Q: A proline sits in a target loop at the edge of the binding site, next to a patch of strands. The protein is a peptidase A2 domain-containing protein from unclassified candidate division NC10, possibly just one domain of it, and the binder is a nanobody.

The target sequence is: MGTFSVAVTVAHPTEPGSTARLELLVDTGATISFVPADVLANLGIEPRWAEREFETASGAVIRRRVGVASLAVDGHETITPVVFGEPGDAKVLGAVALDSLGLVVDPIARRLIPRRFLALREFLTLR

The starting nanobody is: QVQLQESGGGLVQAGGSLRLSCAASGNDVSLVRNGWYRQAPGKEREFVAAITASGIIKYADSVKGRFTISRDNAKNTVYLQMNSLKPEDTAVYYCASALPEYWGQGTQVTVSS

Predicted starting complex, target first:
């Protein structure tokens, strides 16, 4: 199938400092991105909300904490919710992050590309 | 591919001013966190200033009130105005973009007493 991973830089959403770079599986079926909790903790990112339930691909319901992180991919950057992943959880770049980054999946090339904007410069006239 | 090019460094007497520029290509400075870092000989690279996409600005305590970060989105360029320079500001100054994901090659700033 057309699944693939991308390199993602993770940082604290407001405080300058260290970053972490890791491979996340691009998974448009996951709403919120999953990042290992120890990576987030080392960046000084703390959970912001009570635990949330998530359904895994197998149908299991898990409970995980959620916080906020900055993510950057190929020069695109966003601040987005992230799940504090436990050992054994998938490490994924989810749909909310992709949308906020302005990126979409090219399943043939198996890469992320900018969401196309039609900046139509009509020659009609030309224009 | 994001590329960053610093300029504006040089030799200046204590109390003087310099303006560093960081021209970016391959990304949009208005959409990412941009910043300045510096590294003095024998020391680790340290944070100086950052401006987020939304315009929130942060400074290291050692430069507050003397340095000003700004950006010109039309020129895709980030600036560091450095006033009241001190010998301890002597370092190679690097601009950084996207958290940072990308770094410039650095520009030398030397402040003589």

How do the two meet?

A: Every structure and outcome here is predicted by a model, with nothing measured. Numbering runs sequentially along each chain, not by an antibody scheme.

That proline is the target's Pro16, and the binder's framework Phe47 rests against it. Next door, the target's Glu15 forms a salt bridge with Lys58 in the binder's CDR2 loop. CDR1 meets the target's Glu77 and the backbone of His12 and Pro13, while CDR3 lies across the strands and the turn at Gly75.

Q: Round 1 makes two edits in the binder's CDR3, P100D and E101Q. What happens?

A: The pair comes out ahead in the prediction and becomes the current lead. Position 100 only grazes the target's Thr19, before and after. Gln101 gives up glutamate's salt bridge to the target's Arg21 and a hydrogen bond to the Asp74 backbone, but bonds to Thr9 and the Ala72 backbone. An amide can donate hydrogen bonds as well as accept them, which may suit this spot.

Elsewhere, the binder gains contact with the target's Pro16 and Gly17, while its Arg33 loses bonds to the backbone of that loop. This round cannot divide the credit between the edits.

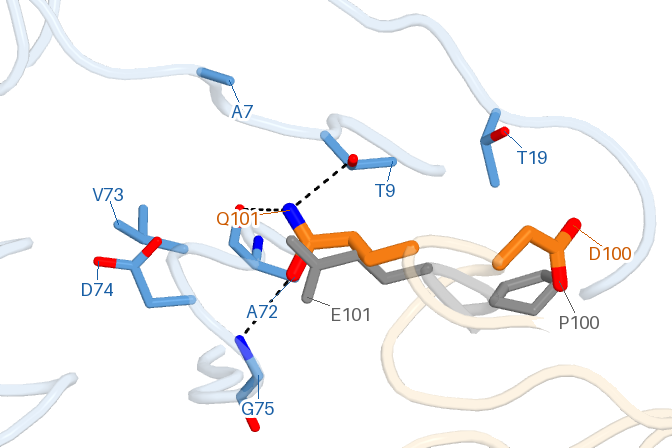
P100D and E101Q near the target's Thr9, Thr19, Ala72 and Gly75, with old side chains gray, new ones orange and target residues blue. Each close-up shows one of several predicted models, with close polar atoms joined by dashes; the description keeps to bonds found in a majority of the models.

Q: Round 2 tries L31T, in CDR1.

A: It is expected to help, and Thr31 joins the current lead. Leucine and threonine alike only brush the target's Glu77, and the binder's Ile56 loses contact with the target's Thr14, so the contacts don't explain the gain. A largely exposed position may simply prefer a polar side chain.

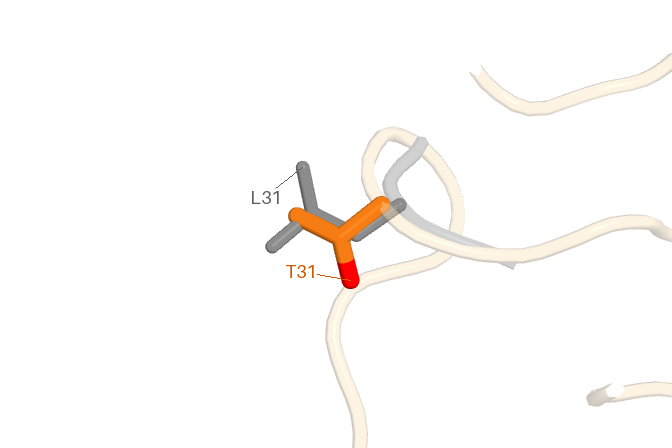
L31T, with no target residue close enough to be drawn.

Q: What about T31K at the same position, in round 3?

A: The prediction is essentially level, so Thr31 stays. Lysine could in principle pair with the target's Glu77, but it makes only the same glancing contact.

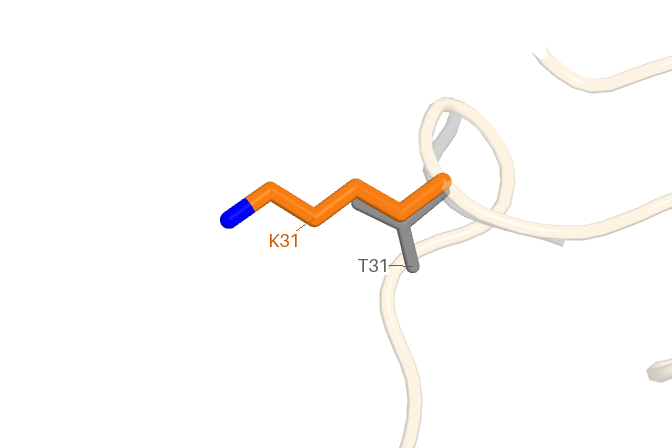
T31K, with no target residue near enough to show.

Q: Round 4 combines I56T in CDR2 with Q101E.

A: This design comes out behind in the prediction and is set aside. The binder's position 56 skims the target's Thr14 with either side chain. Glu101 regains the salt bridge to the target's Arg21 but loses the bond to the Ala72 backbone. The binder's Phe47 and Asp100 also slip from the target's Gly17 and Thr19, respectively. Either edit could be responsible.

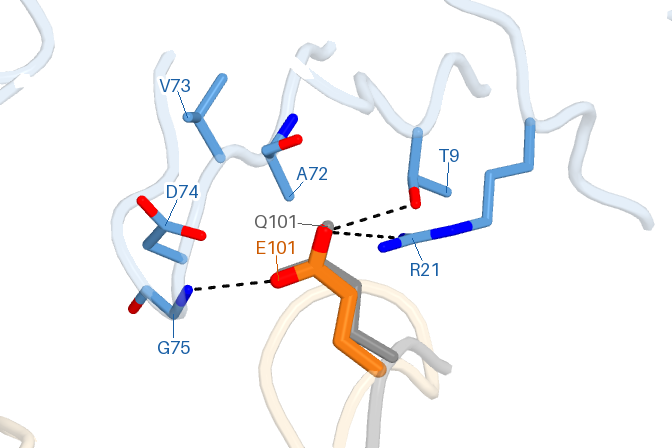
Q101E among the target's Thr9, Arg21, Ala72 and Gly75.

Q: Round 5 is A98M, in CDR3.

A: It is expected to hurt badly, and the current lead is unchanged. The binder's Ala98 sits against the target's Gly75, whereas with methionine the model finds no reliable way to place the binder. Glycine lets a partner come right up to the backbone, so there is probably little room for a long side chain.

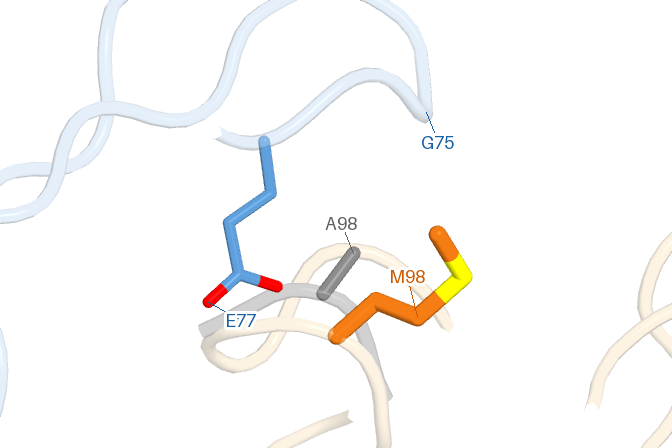
A98M beside the target's Gly75 and Glu77.

Q: And Q101E by itself, in round 6?

A: It also falls behind in the prediction, so Gln101 is kept. Again the salt bridge to the target's Arg21 returns, the bond to the Ala72 backbone goes, and the binder's Phe47 leaves the target's Gly17. Glutamate cannot donate a hydrogen bond to a backbone carbonyl, and an exposed salt bridge may not repay that loss. This isolates a preference for glutamine and suggests it contributed in round 1.

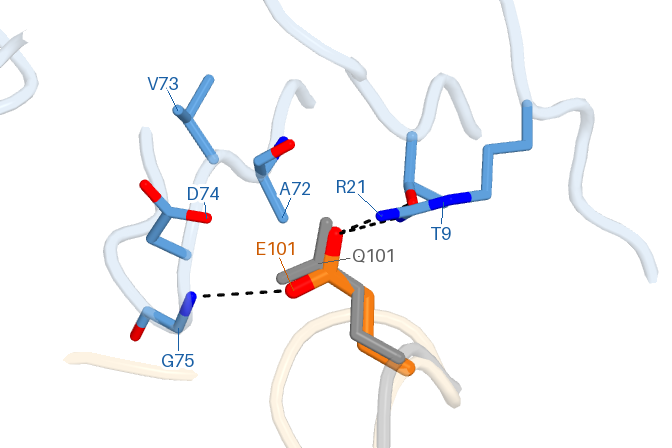
Q101E with the target's Thr9, Arg21, Ala72 and Asp74.

Q: Round 7 puts V32Y into CDR1.

A: The variant lands far behind in the prediction and is dropped. The binder's Val32 lies against the target's Glu77, and with tyrosine the binding arrangement becomes uncertain. The ring may be too bulky for a space that valine fits.

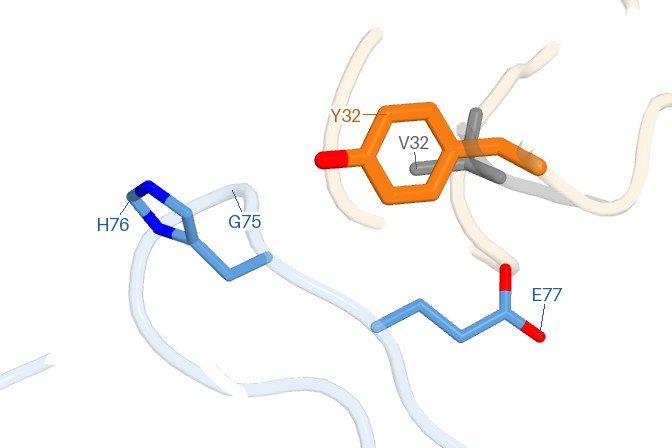
V32Y near the target's Gly75, His76 and Glu77.

Q: How does L99F, in CDR3, fare in round 8?

A: It is expected to hurt a great deal, so Leu99 remains. That leucine nestles among the target's Thr9, Ala11, Ser70, Leu71, Ala72 and Glu77, at the heart of the strand surface. Phenylalanine yields no trustworthy complex. Both are hydrophobic, so the likely issue is shape: a flat, rigid ring cannot settle where a branched chain does.

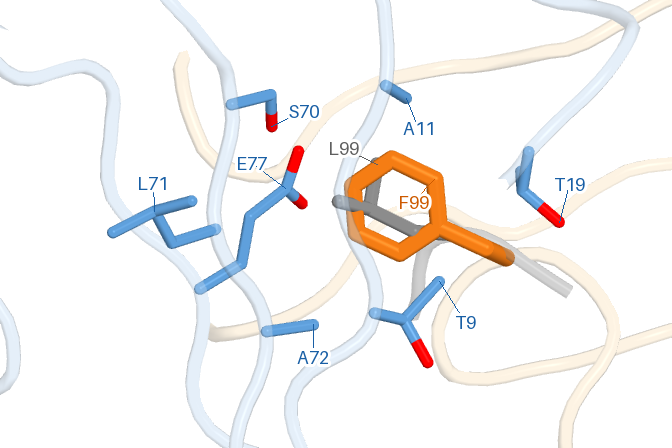
L99F among the target's Thr9, Ala11, Ser70, Leu71, Ala72 and Glu77.

Q: Round 9 pairs V32N with A98K.

A: Together they come out far behind in the prediction, and neither is kept. The binder's Val32 and Ala98 offered small nonpolar surfaces to the target's Glu77 and Gly75. With polar replacements, the model cannot settle on a placement, and the blame can't be assigned from this round.

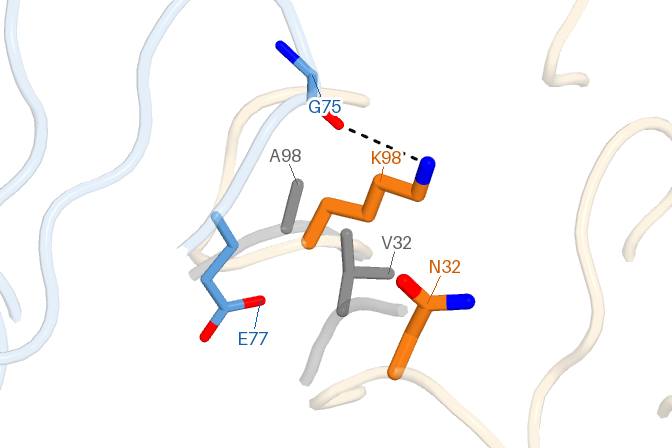
V32N and A98K near the target's Gly75 and Glu77.

Q: Round 10 tries T52F, in CDR2.

A: This edit is expected to help greatly and enters the current lead. The binder's Thr52 had no lasting contact with the target, but phenylalanine reaches Thr14 and Pro16. Aromatic rings stack well against proline, so covering this loop plausibly explains the gain. The binder's Arg33 also picks up a hydrogen bond to the target's Ser70.

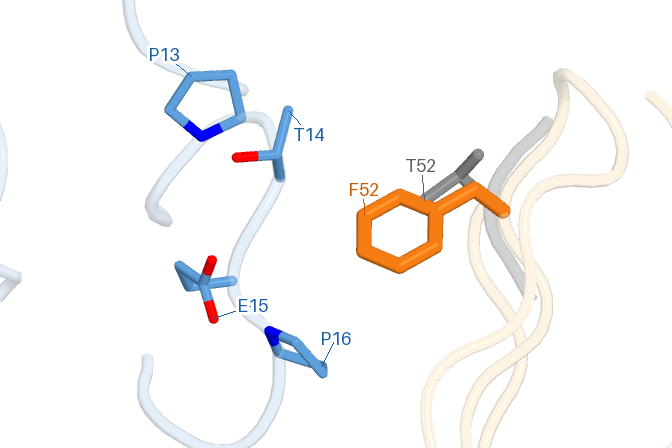
T52F beside the target's Pro13, Thr14, Glu15 and Pro16.

Q: What do R33K and Q101H do in round 11?

A: They put the design far behind in the prediction and are discarded. In the current lead, the binder's Arg33 bonds to the target's Ser70 and His12 backbone, and through its own backbone to Glu77. The binder's Gln101 links to the target's Thr9, Ala72 and Gly75. The variant has no dependable placement. Lysine lacks arginine's spread of donors and histidine has a different reach from glutamine, so either could be the cause.

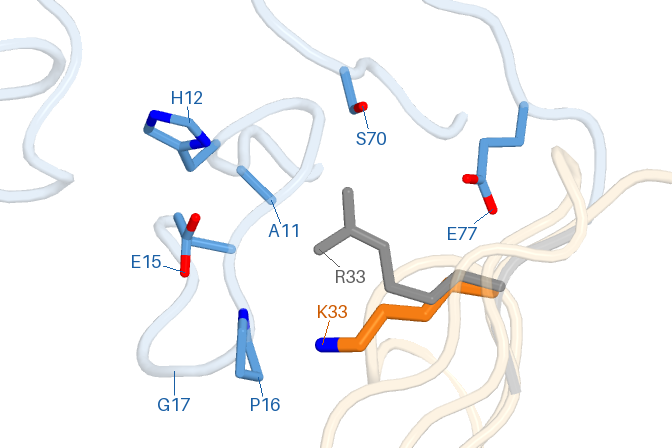
R33K near the target's His12, Pro16, Ser70 and Glu77.

Q: Round 12 takes A98K alone.

A: It is expected to hurt severely, and Ala98 stays. Alanine's close fit against the target's Gly75 gives way to an unresolved binding arrangement, as with methionine. Crowding is again a likely reason. This edit could account for round 9 on its own, which leaves V32N unjudged.

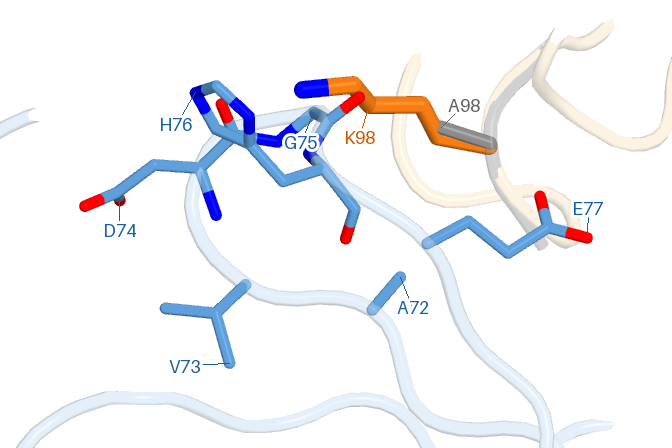
A98K laid onto the earlier design's pose, near the target's Asp74, Gly75, His76 and Glu77.

Q: Round 13 is S54D, in CDR2.

A: The prediction hardly moves, and the current lead keeps Ser54. Neither side chain holds a contact with the target, so the added charge presumably faces solvent.

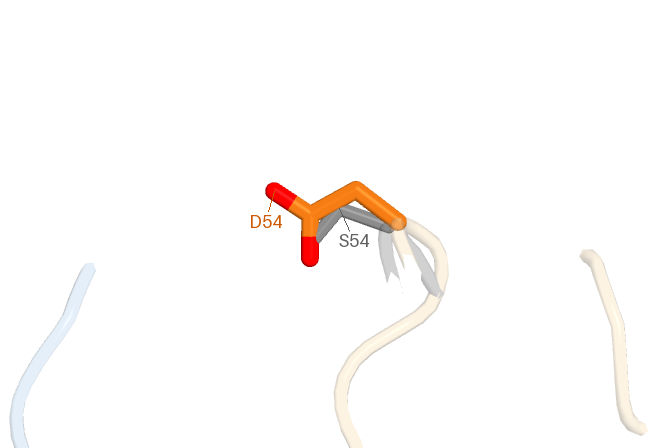
S54D, with no target residue close enough to appear.

Q: Round 14 brings F52H and D100N.

A: The pair comes out far behind in the prediction and is not carried forward. The binder's His52 only brushes the target's Pro13 and Thr14, without phenylalanine's hold on Pro16. Asn100 merely skims the target's Gly17 and Thr19, where Asp100 rested on Thr19. The binder's Tyr37 and Phe47 lose the target's Gly17 too. A smaller, more polar ring may cover the loop poorly, though the two edits aren't separated.

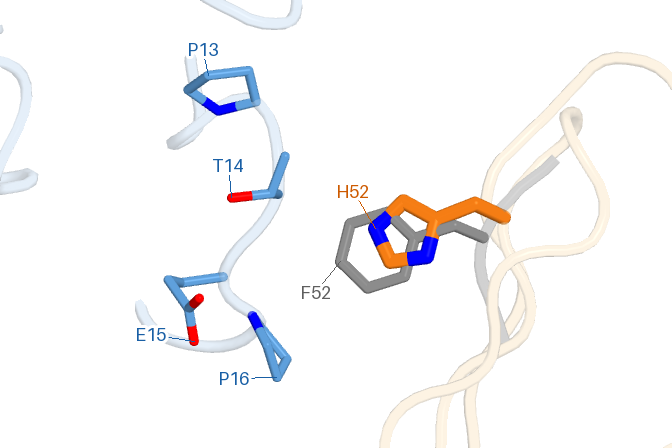
F52H next to the target's Pro13, Thr14 and Pro16.

Q: And F52Q with Y102T, in round 15?

A: A large drop is predicted, so the current lead stands. The binder's Gln52 bonds to the target's Thr14 backbone but leaves Pro16. In CDR3, Thr102 loses tyrosine's packing and hydrogen bond at the target's Gly75. The binder's Arg33 lets go of the target's Ser70, and its Tyr37 and Phe47 part from Gly17. Aromatic contacts disappear at both ends of the interface, and either loss could hurt.

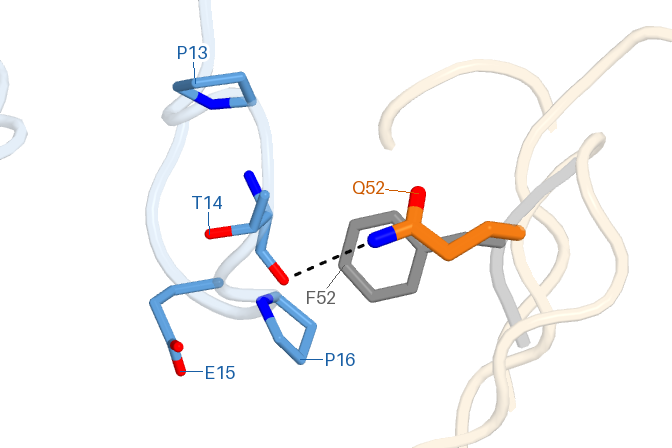
F52Q next to the target's Pro13, Thr14, Glu15 and Pro16.

Q: Round 16 tries A98S.

A: It comes out far behind in the prediction, leaving Ala98 in place. Serine keeps the contact with the target's Gly75 and even adds a hydrogen bond to its backbone, so the contacts don't explain the drop. Burying a hydroxyl may cost more than that bond returns. Taken with methionine and lysine, this suggests the position needs to be both small and nonpolar.

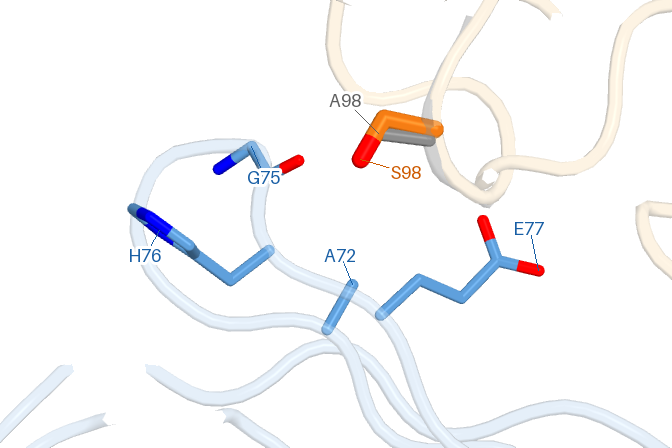
A98S near the target's Ala72, Gly75, His76 and Glu77.

Q: Round 17 combines V32I and L99F.

A: The combination is expected to hurt heavily and is rejected. The binder's Val32 met the target's Glu77 and its Leu99 covered the strands, but the variant cannot be placed with confidence. L99F had that effect alone, so this says little about isoleucine at 32.

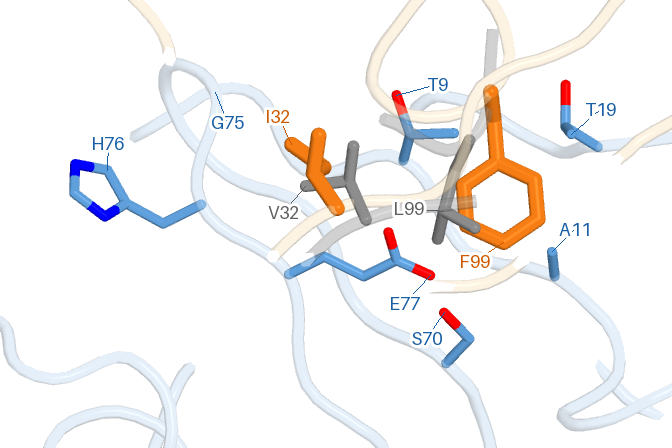
V32I and L99F near the target's Thr9, Ala11, Ser70 and Glu77.

Q: Which design is best overall?

A: The one from round 10, carrying L31T, T52F, P100D and E101Q. It comes out far ahead of the start in the prediction, with a confidently modelled interface.

Its sequence is: QVQLQESGGGLVQAGGSLRLSCAASGNDVSTVRNGWYRQAPGKEREFVAAIFASGIIKYADSVKGRFTISRDNAKNTVYLQMNSLKPEDTAVYYCASALDQYWGQGTQVTVSS

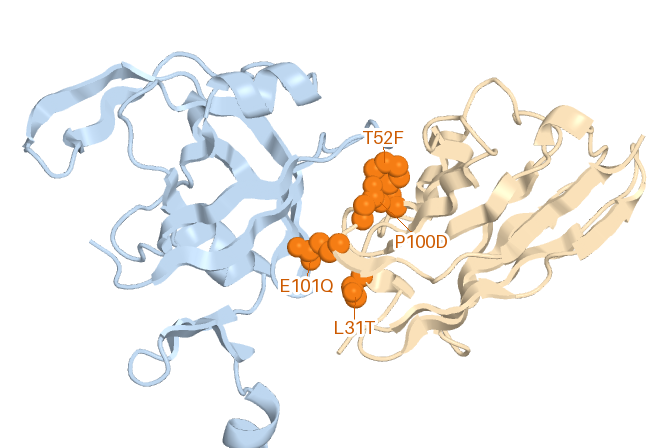
The whole final complex, with the target pale blue, the binder pale orange and the side chains that differ from the start as orange spheres.

Q: What does this target want from a binder?

A: The predictions favor a close fit over its strands and the Gly75 turn. On the binder, that means leucine at 99, alanine at 98, compact valine at 32 and a neutral glutamine at 101 to bond with the target's Thr9 and nearby backbone. They also favor covering the target's Pro16 loop with a hydrophobic ring at binder position 52, alongside Phe47, Ala50 and Tyr37.

The binder's Arg33, Lys58, Asp100 and Tyr102 make further contacts, though none is tested alone. Its position 31 does better with threonine than leucine and tolerates lysine, while 54 accepts serine or aspartate.

The predictions argue against rings at binder positions 32 and 99, long or polar side chains at 98 and glutamate at 101. At this site, an added salt bridge or hydrogen bond does not by itself improve predicted binding.